User: The target is the bacterial Aminoacyl carrier protein 1: MTPETRITAVVVRQLKERSITRAIGPGDDLREAGLSSMDMLNLVLAIEAEFDLTIPESGITPANFRCIAAISDLVGALLERT

The starting binder is an antibody Fv: VH: QVQLQESGPGLVKPSETLSLTCTVSGGSISSKGYLWGWIRQPPGKGLEWIGSIYATGNYDYNPSLKSRVTISVDTSKNQFSLKMNSMTAADTAVYYCARIERVVSVSTGEVRSLSVDYWGQGTLVTVSS VL: QSALTQPPSVSGAPGQRVAISCTGSSAYIGPDSYVHWYQQLPRTAPKLLIYGNSNRPSGVPDRFSGSQSGTSASLVITGLQPEDEADYFCQSTDSSTDDVVFGTGTKVTVL

Modelled complex:
């Protein structure tokens, strides 16, 4: 599975846990889709667990975690360095 | 903001090859979750998808056009292109380049459709002797 | 023959409600597929108006709404404005081939 597909699965699971069933595109803002500030923190942790990564504090930004595409770009860059 | 701009000749002779390029700005052609596509519209008519390509080179073409179509990507120039062989008067249309997004169902976690979230301004291609 | 059929035209007075249907087979419209809508103002490129049946991109007014039921989808415009006079296209994806398919288009006229 590609990193993007794995990230999508993590995000979708969190949306399902909040009973959010709308369609989601790679550029959709996850806060606007219904994830809370706490959900976003849990998303960071879930992404780290999925990829066995520690995301640098400088990489934990609103821009990097705004949407699936942004998370995928961040994770792709981190995986290239490990 | 992602922007798409078509470039290429506006006039093509019958039986010759159309060659168009789309320049992507305000974003990377390699950004994940997107495909890059070509769609055409004959004057006063509807929209027809020609084909799409991933930055990795994987592609899908409209079956009715497949034998004449080649779409390619040049990530170093942030561009993708269309070549269409054996042009006829029926191919006269406005040609749009497009960014296409994969839309996921939260209920199933699977990609269920493709949508076009950004369009180029379009370029008229006339096929005439 | 297009796989997605729309009425050729609809009309309404300013402030009124218009609805545009999009019908097709279950390969294109159904519980496992999504319909998207595009607005094409005169002499301009299409613009994404609704995706995933009912989602509005940022900047699209809430007077535009979409829905899907059975093998039919609908775009509704409430509070019709003169600037809404345009062509509207539905679009879906063949679930077996990933082919992109557009509807026949509907001209909205504001009276």
């Amino acid at each position: 599975m590609t990193p993007e597909t794995r990230i999508t699965a993590v995000v979708v699971r969190q949306l399902k846990e909040r009973s959010i069933t709308r369609a989601i595109g790679p550029g959709d803002d996850l806060r606007e889709a219904g994830l809370s500030s706490m959900d976003m923190l849990n998303l960071v942790l879930a992404i780290e667990a999925e990829f066995d990564l520690t995301i640098p504090e400088s990489g934990i930004t609103p821009a990097n975690f705004r949407c699936i595409a942004a998370i995928s770009d961040l994770v792709g860059a981190l995986l290239e360095r490990t | 903001q992602v922007q798409l701009q078509e470039s290429g000749p506006g006039l093509v002779k019958p039986s010759e090859t159309l060659s168009l390029t789309c320049t992507v700005s305000g974003g990377s052609i390699s950004s994940k979750g997107y495909l890059w596509g070509w769609i055409r519209q004959p004057p006063g008519k509807g929209l027809e998808w020609i084909g799409s390509i991933y930055a990795t080179g994987n592609y899908d073409y409209n079956p009715s056009l497949k034998s004449r179509v080649t779409i390619s990507v040049d990530t170093s120039k942030n561009q993708f292109s269309l070549k269409m062989n054996s042009m006829t008067a029926a191919d006269t249309a406005v040609y749009y380049c497009a960014r296409i997004e994969r839309v996921v169902s939260v209920s199933t976690g699977e990609v269920r459709s493709l949508s076009v979230d950004y369009w180029g301004q379009g370029t008229l291609v006339t096929v005439s002797s | 023959q297009s796989a997605l059929t729309q009425p050729p035209s609809v009309s309404g007075a300013p402030g009124q409600r218009v609805a545009i249907s999009c019908t097709g087979s279950s390969a294109y419209i159904g519980p496992d597929s999504y319909v998207h809508w595009y607005q094409q103002l005169p002499r301009t490129a299409p613009k994404l108006l609704i995706y995933g049946n009912s989602n509005r991109p940022s900047g699209v007014p809430d007077r535009f709404s979409g829905s899907q039921s059975g093998t039919s989808a609908s775009l509704v415009i409430t509070g019709l404005q003169p600037e809404d006079e345009a062509d509207y296209f539905c679009q879906s994806t063949d679930s077996s081939t990933d082919d992109v398919v557009f509807g026949t288009g509907t001209k909205v006229t504001v009276l």

Where do they meet?

Expert: The site combines a target loop, Ile20 through Asp28, with the helical residues Glu4, Thr8, Val12, Leu15, Lys16, Ala69, Ser72 and Asp73. Antibody residues carry H: or L: for the heavy or light chain, numbered sequentially along each, and target residues have no prefix. All structures and outcomes here are computed, with no experiment behind them.

User: Each mutant is compared with its parent, the best design so far. Does H:Tyr34Arg help or hurt binding?

Expert: It is predicted to hurt badly. In the parent, this CDR-H1 tyrosine rests against Pro26. The mutant has no reliable modelled pose, but aromatic rings pair well with proline, and a flexible, charged arginine is probably a poor substitute.

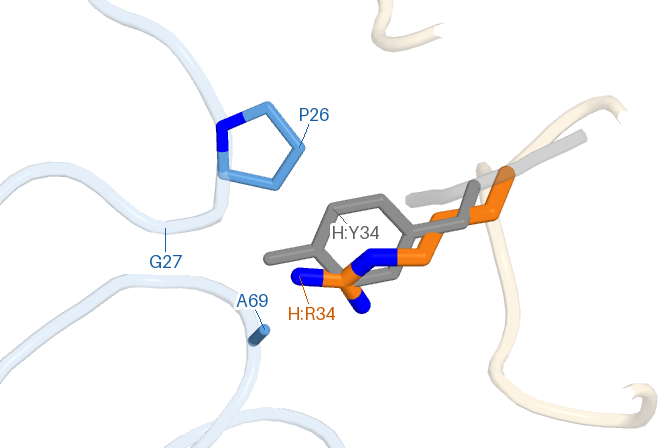
H:Tyr34Arg near Pro26, Gly27 and Ala69, with the old side chain gray, the new one orange and target residues blue. Throughout, dashed lines are the polar contacts of just the one model drawn; the text follows the consensus of the predictions, so the two can differ.

User: How does H:Arg102Asn alter the interaction?

Expert: The predicted interaction is about the same, so the parent stays. This CDR-H3 arginine forms a salt bridge with Glu4, whereas asparagine only grazes Ile24, Gly25 and Pro26. The bridge appears dispensable.

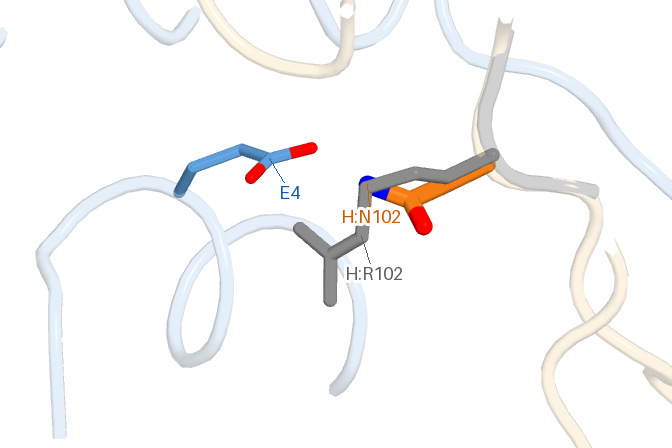
H:Arg102Asn with the target's Glu4.

User: What does H:Gly109Phe do to binding?

Expert: It impairs predicted binding. The glycine just brushes Val12, and the mutant cannot be placed with confidence. A bulky ring may not fit, or CDR-H3 may need glycine's backbone flexibility.

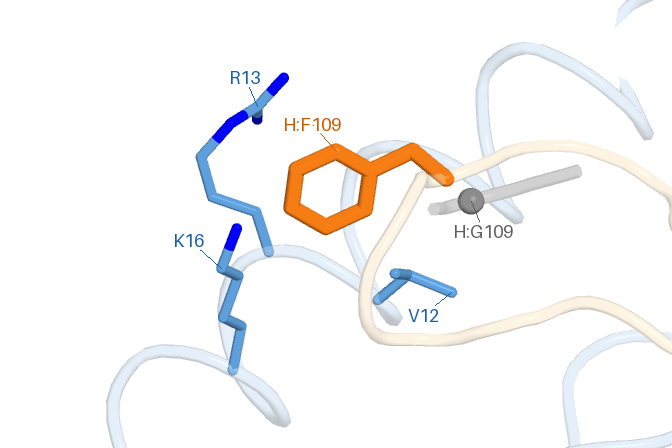
H:Gly109Phe near Val12, Arg13 and Lys16.

User: Does H:Ser31Val hurt or help?

Expert: Neither, by prediction, and it is not kept. Serine lightly touches Asp73, and valine adds only a faint contact with Ala69. Elsewhere, H:Tyr34 gains a hydrogen bond to the Gly27 backbone while H:Arg102 loses its salt bridge.

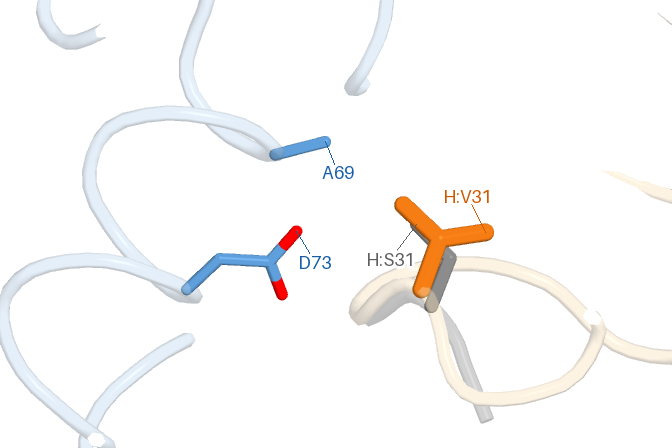
H:Ser31Val with Ala69 and Asp73.

User: How does L:Tyr34Asp change the interaction?

Expert: The modelled interaction is diminished. This CDR-L1 tyrosine lies against Ala23, and with aspartate no dependable pose emerges. A short, charged side chain is presumably ill suited to covering alanine's methyl group.

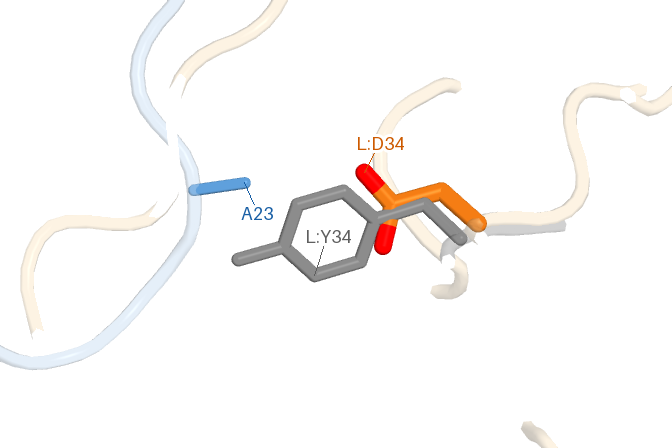
L:Tyr34Asp beside Ala23.

User: What is the effect of H:Lys32Ser?

Expert: It enhances predicted binding, and this mutant becomes the parent. Lysine packs against Glu4 and Ser72, while serine keeps only the Glu4 contact. The lysine forms no salt bridge despite the nearby acids, so a smaller residue may simply let CDR-H1 settle more comfortably.

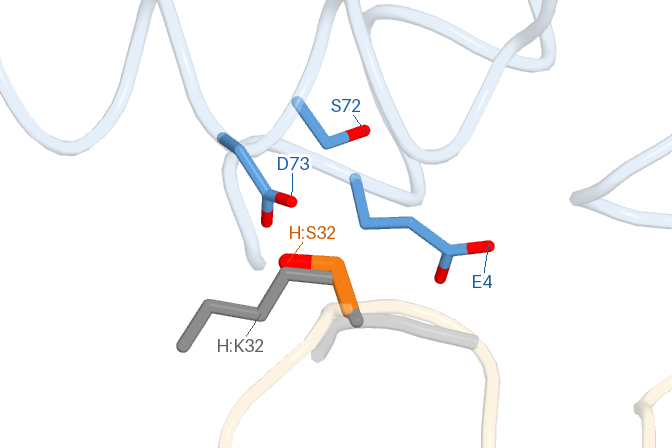
H:Lys32Ser among Glu4, Ser72 and Asp73.

User: Does H:Val106Ile help or hurt?

Expert: It is expected to hurt. Valine nestles among Leu15, Lys16, Thr21 and Ile24. Isoleucine keeps those neighbors and also reaches Ile20 and Arg22, but more contact need not mean a better fit. The extra carbon may crowd the pocket.

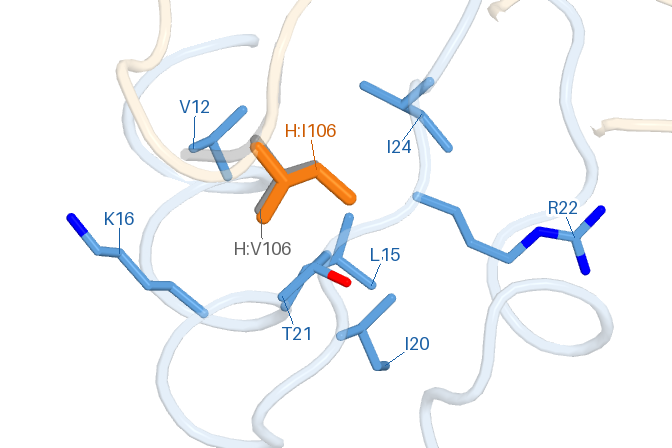
H:Val106Ile amid Val12, Leu15, Lys16, Ile20, Thr21, Arg22 and Ile24.

User: How does L:Asn55Val affect the interaction?

Expert: The predicted interaction is enhanced, making this the new parent. In CDR-L2, asparagine's hydrogen bond to the Ala23 backbone gives way to valine packing against Arg22. Arginine's long carbon stem can suit a nonpolar neighbor, which may explain the gain. H:Ser32 also picks up a hydrogen bond to Asp73.

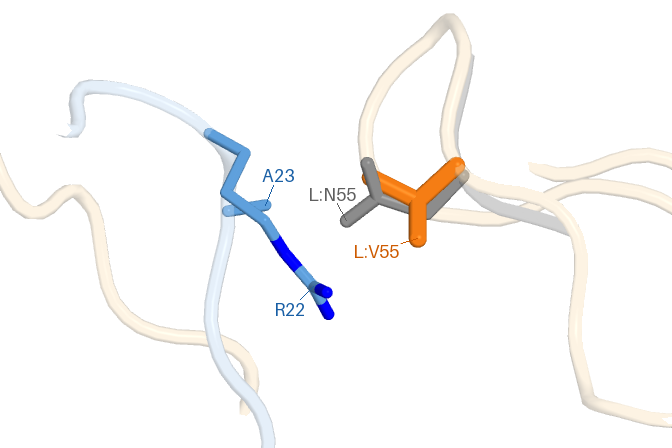
L:Asn55Val with Arg22 and Ala23.

User: What does H:Val103Leu/L:Tyr51Phe do to binding?

Expert: Together they impair computed binding. Leucine, like valine, only skims Ala23 and Ile24, and now Gly25 too. At framework position L:51, phenylalanine still packs against Asp28 but lacks the hydroxyl, and the hydrogen bonds to Arg22 and Asp28 disappear. So do those from H:Ser31 and H:Ser32 to Asp73. The missing hydroxyl is a plausible cause, but the two mutations' effects cannot be separated.

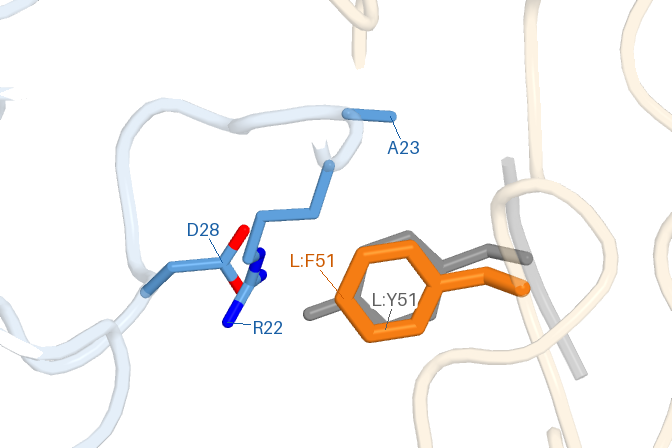
L:Tyr51Phe with Arg22, Ala23 and Asp28.

User: Does L:Tyr34Phe hurt or help?

Expert: It makes little predicted difference, and the parent stays. Phenylalanine covers Ala23 as tyrosine does, although packing is lost between H:Tyr34 and Ala69 and between H:Val104 and Ile24. Alongside the aspartate mutant, this suggests that the ring matters here and the hydroxyl is optional.

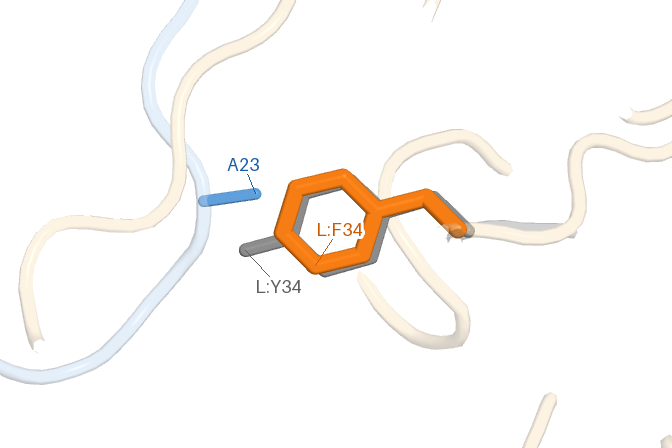
L:Tyr34Phe beside Ala23.

User: How does H:Ser32Ala/H:Arg102Lys alter the interaction?

Expert: The modelled interaction is enhanced, and both mutations carry forward. Alanine gives up serine's side-chain hydrogen bond to Asp73 but keeps the backbone one, along with the Glu4 packing. Lysine preserves the salt bridge to Glu4. H:Gly33 gains a backbone hydrogen bond to Glu4, while H:Tyr34 loses its packing with Ala69. The pair may seat better around Glu4, though neither mutation can be credited alone.

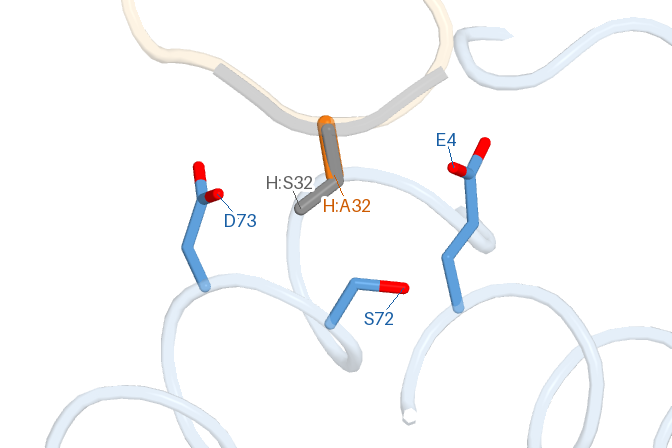
H:Ser32Ala among Glu4, Ser72 and Asp73.

User: What does H:Ala32Lys do to binding?

Expert: It impairs predicted binding. Lysine again lies against Glu4 and Ser72, but this position's backbone hydrogen bond to Asp73 is lost, as is the bond from H:Ser31 to Asp73. As with the earlier serine, a small residue seems to let the loop approach Asp73 more easily.

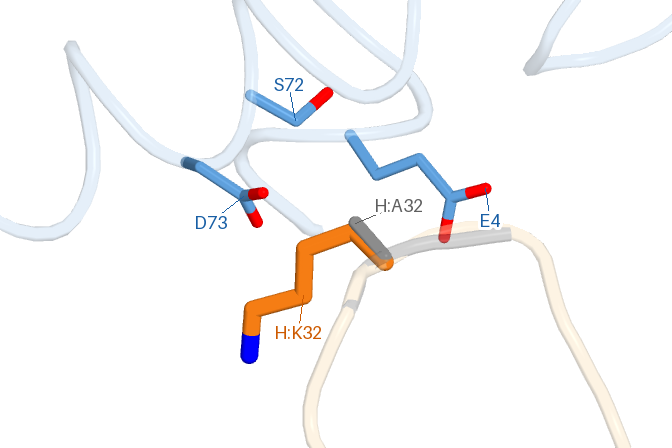
H:Ala32Lys among Glu4, Ser72 and Asp73.

User: Does H:Val106Ser help or hurt?

Expert: It is predicted to hurt severely. Serine forms hydrogen bonds with the backbone of Ile20 and Arg22, but of valine's packing partners it retains only Leu15. Among other shifts, H:Gly33 loses its bond to Glu4. Polar bonds apparently cannot replace the hydrophobic packing. Since isoleucine also fares worse, the pocket seems to select for both size and nonpolar character.

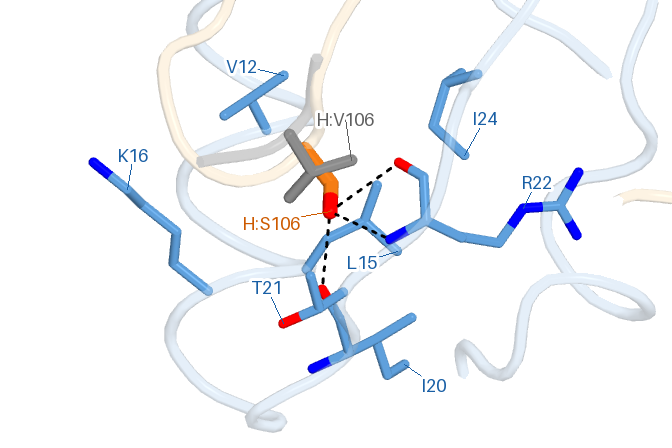
H:Val106Ser amid Val12, Leu15, Lys16, Ile20, Thr21, Arg22 and Ile24.

User: How does H:Glu101Met change the interaction?

Expert: The computed interaction is enhanced, and the mutant becomes the parent. Glutamate packs against Pro26 but holds its negative charge close to Asp28. Methionine keeps the packing without the charge, and relief of that repulsion probably outweighs the loss of H:Ser31's hydrogen bond to Asp73.

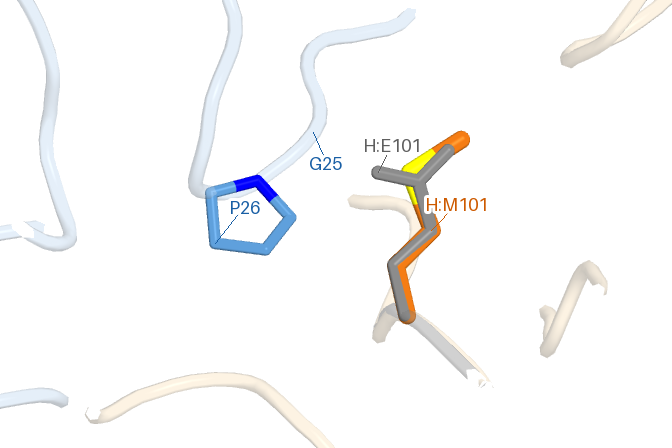
H:Glu101Met with Gly25 and Pro26.

User: What does H:Val103Asn do to binding?

Expert: It impairs predicted binding. Valine brushes Ala23 and Ile24, and asparagine only Ile24, a change too small to explain the result. Valine's branched side chain may help hold CDR-H3 in shape, which would also fit the earlier double mutant containing leucine.

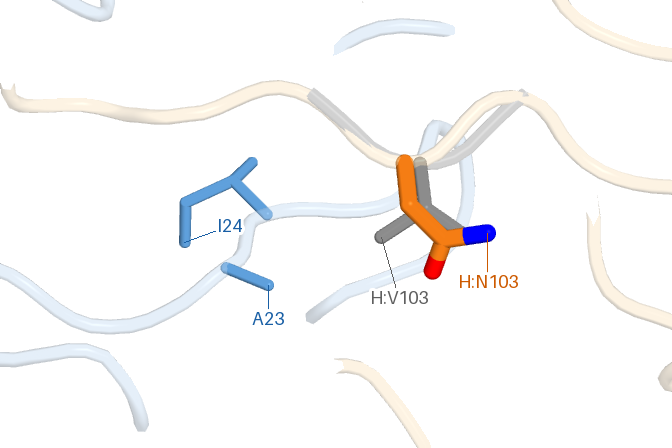
H:Val103Asn near Ala23 and Ile24.

User: Which design is best overall?

Expert: It is the one carrying H:Lys32Ala/H:Glu101Met/H:Arg102Lys/L:Asn55Val, which has a confidently modelled interface and is predicted to bind far better than the start.

Its sequence is: VH: QVQLQESGPGLVKPSETLSLTCTVSGGSISSAGYLWGWIRQPPGKGLEWIGSIYATGNYDYNPSLKSRVTISVDTSKNQFSLKMNSMTAADTAVYYCARIMKVVSVSTGEVRSLSVDYWGQGTLVTVSS VL: QSALTQPPSVSGAPGQRVAISCTGSSAYIGPDSYVHWYQQLPRTAPKLLIYGNSVRPSGVPDRFSGSQSGTSASLVITGLQPEDEADYFCQSTDSSTDDVVFGTGTKVTVL

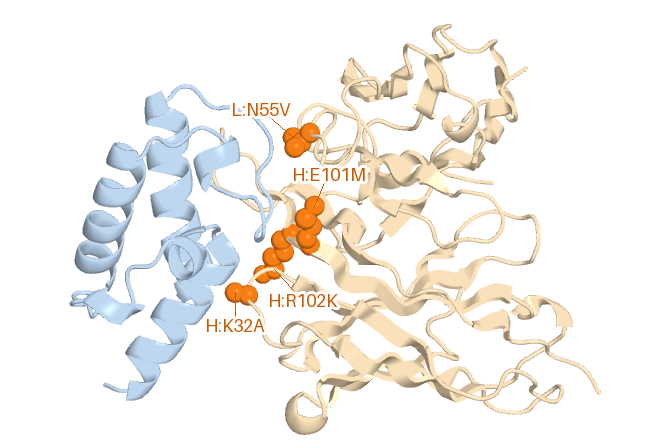
The whole final complex, with the target pale blue, the binder pale orange and side chains that differ from the start as orange spheres.

User: What does this target want from a binder?

Expert: The predictions favor mostly nonpolar packing along the target loop. H:106 fares best as valine, against Leu15, Thr21 and Ile24. Pro26 suits tyrosine at H:34, which also bonds to the Gly27 backbone, and uncharged methionine at H:101. Ala23 favors an aromatic ring at L:34, and Arg22 a valine at L:55.

Near Glu4, they favor a small residue at H:32. Lysine at H:102 supplies a salt bridge, though a charge there may not be essential. L:Tyr51 is probably worth keeping for its hydrogen bonds to Arg22 and Asp28. H:Gly33, H:Val104 and H:Ser107 make backbone hydrogen bonds to Glu4, Ile24 and Lys16 respectively, but no mutant tests those positions.

The predictions argue against an acid near Asp28, charged replacements for either Tyr34, lysine at H:32, and a larger or polar residue at H:106. They also favor leaving H:Val103 and H:Gly109 in place, even though both make little contact with the target.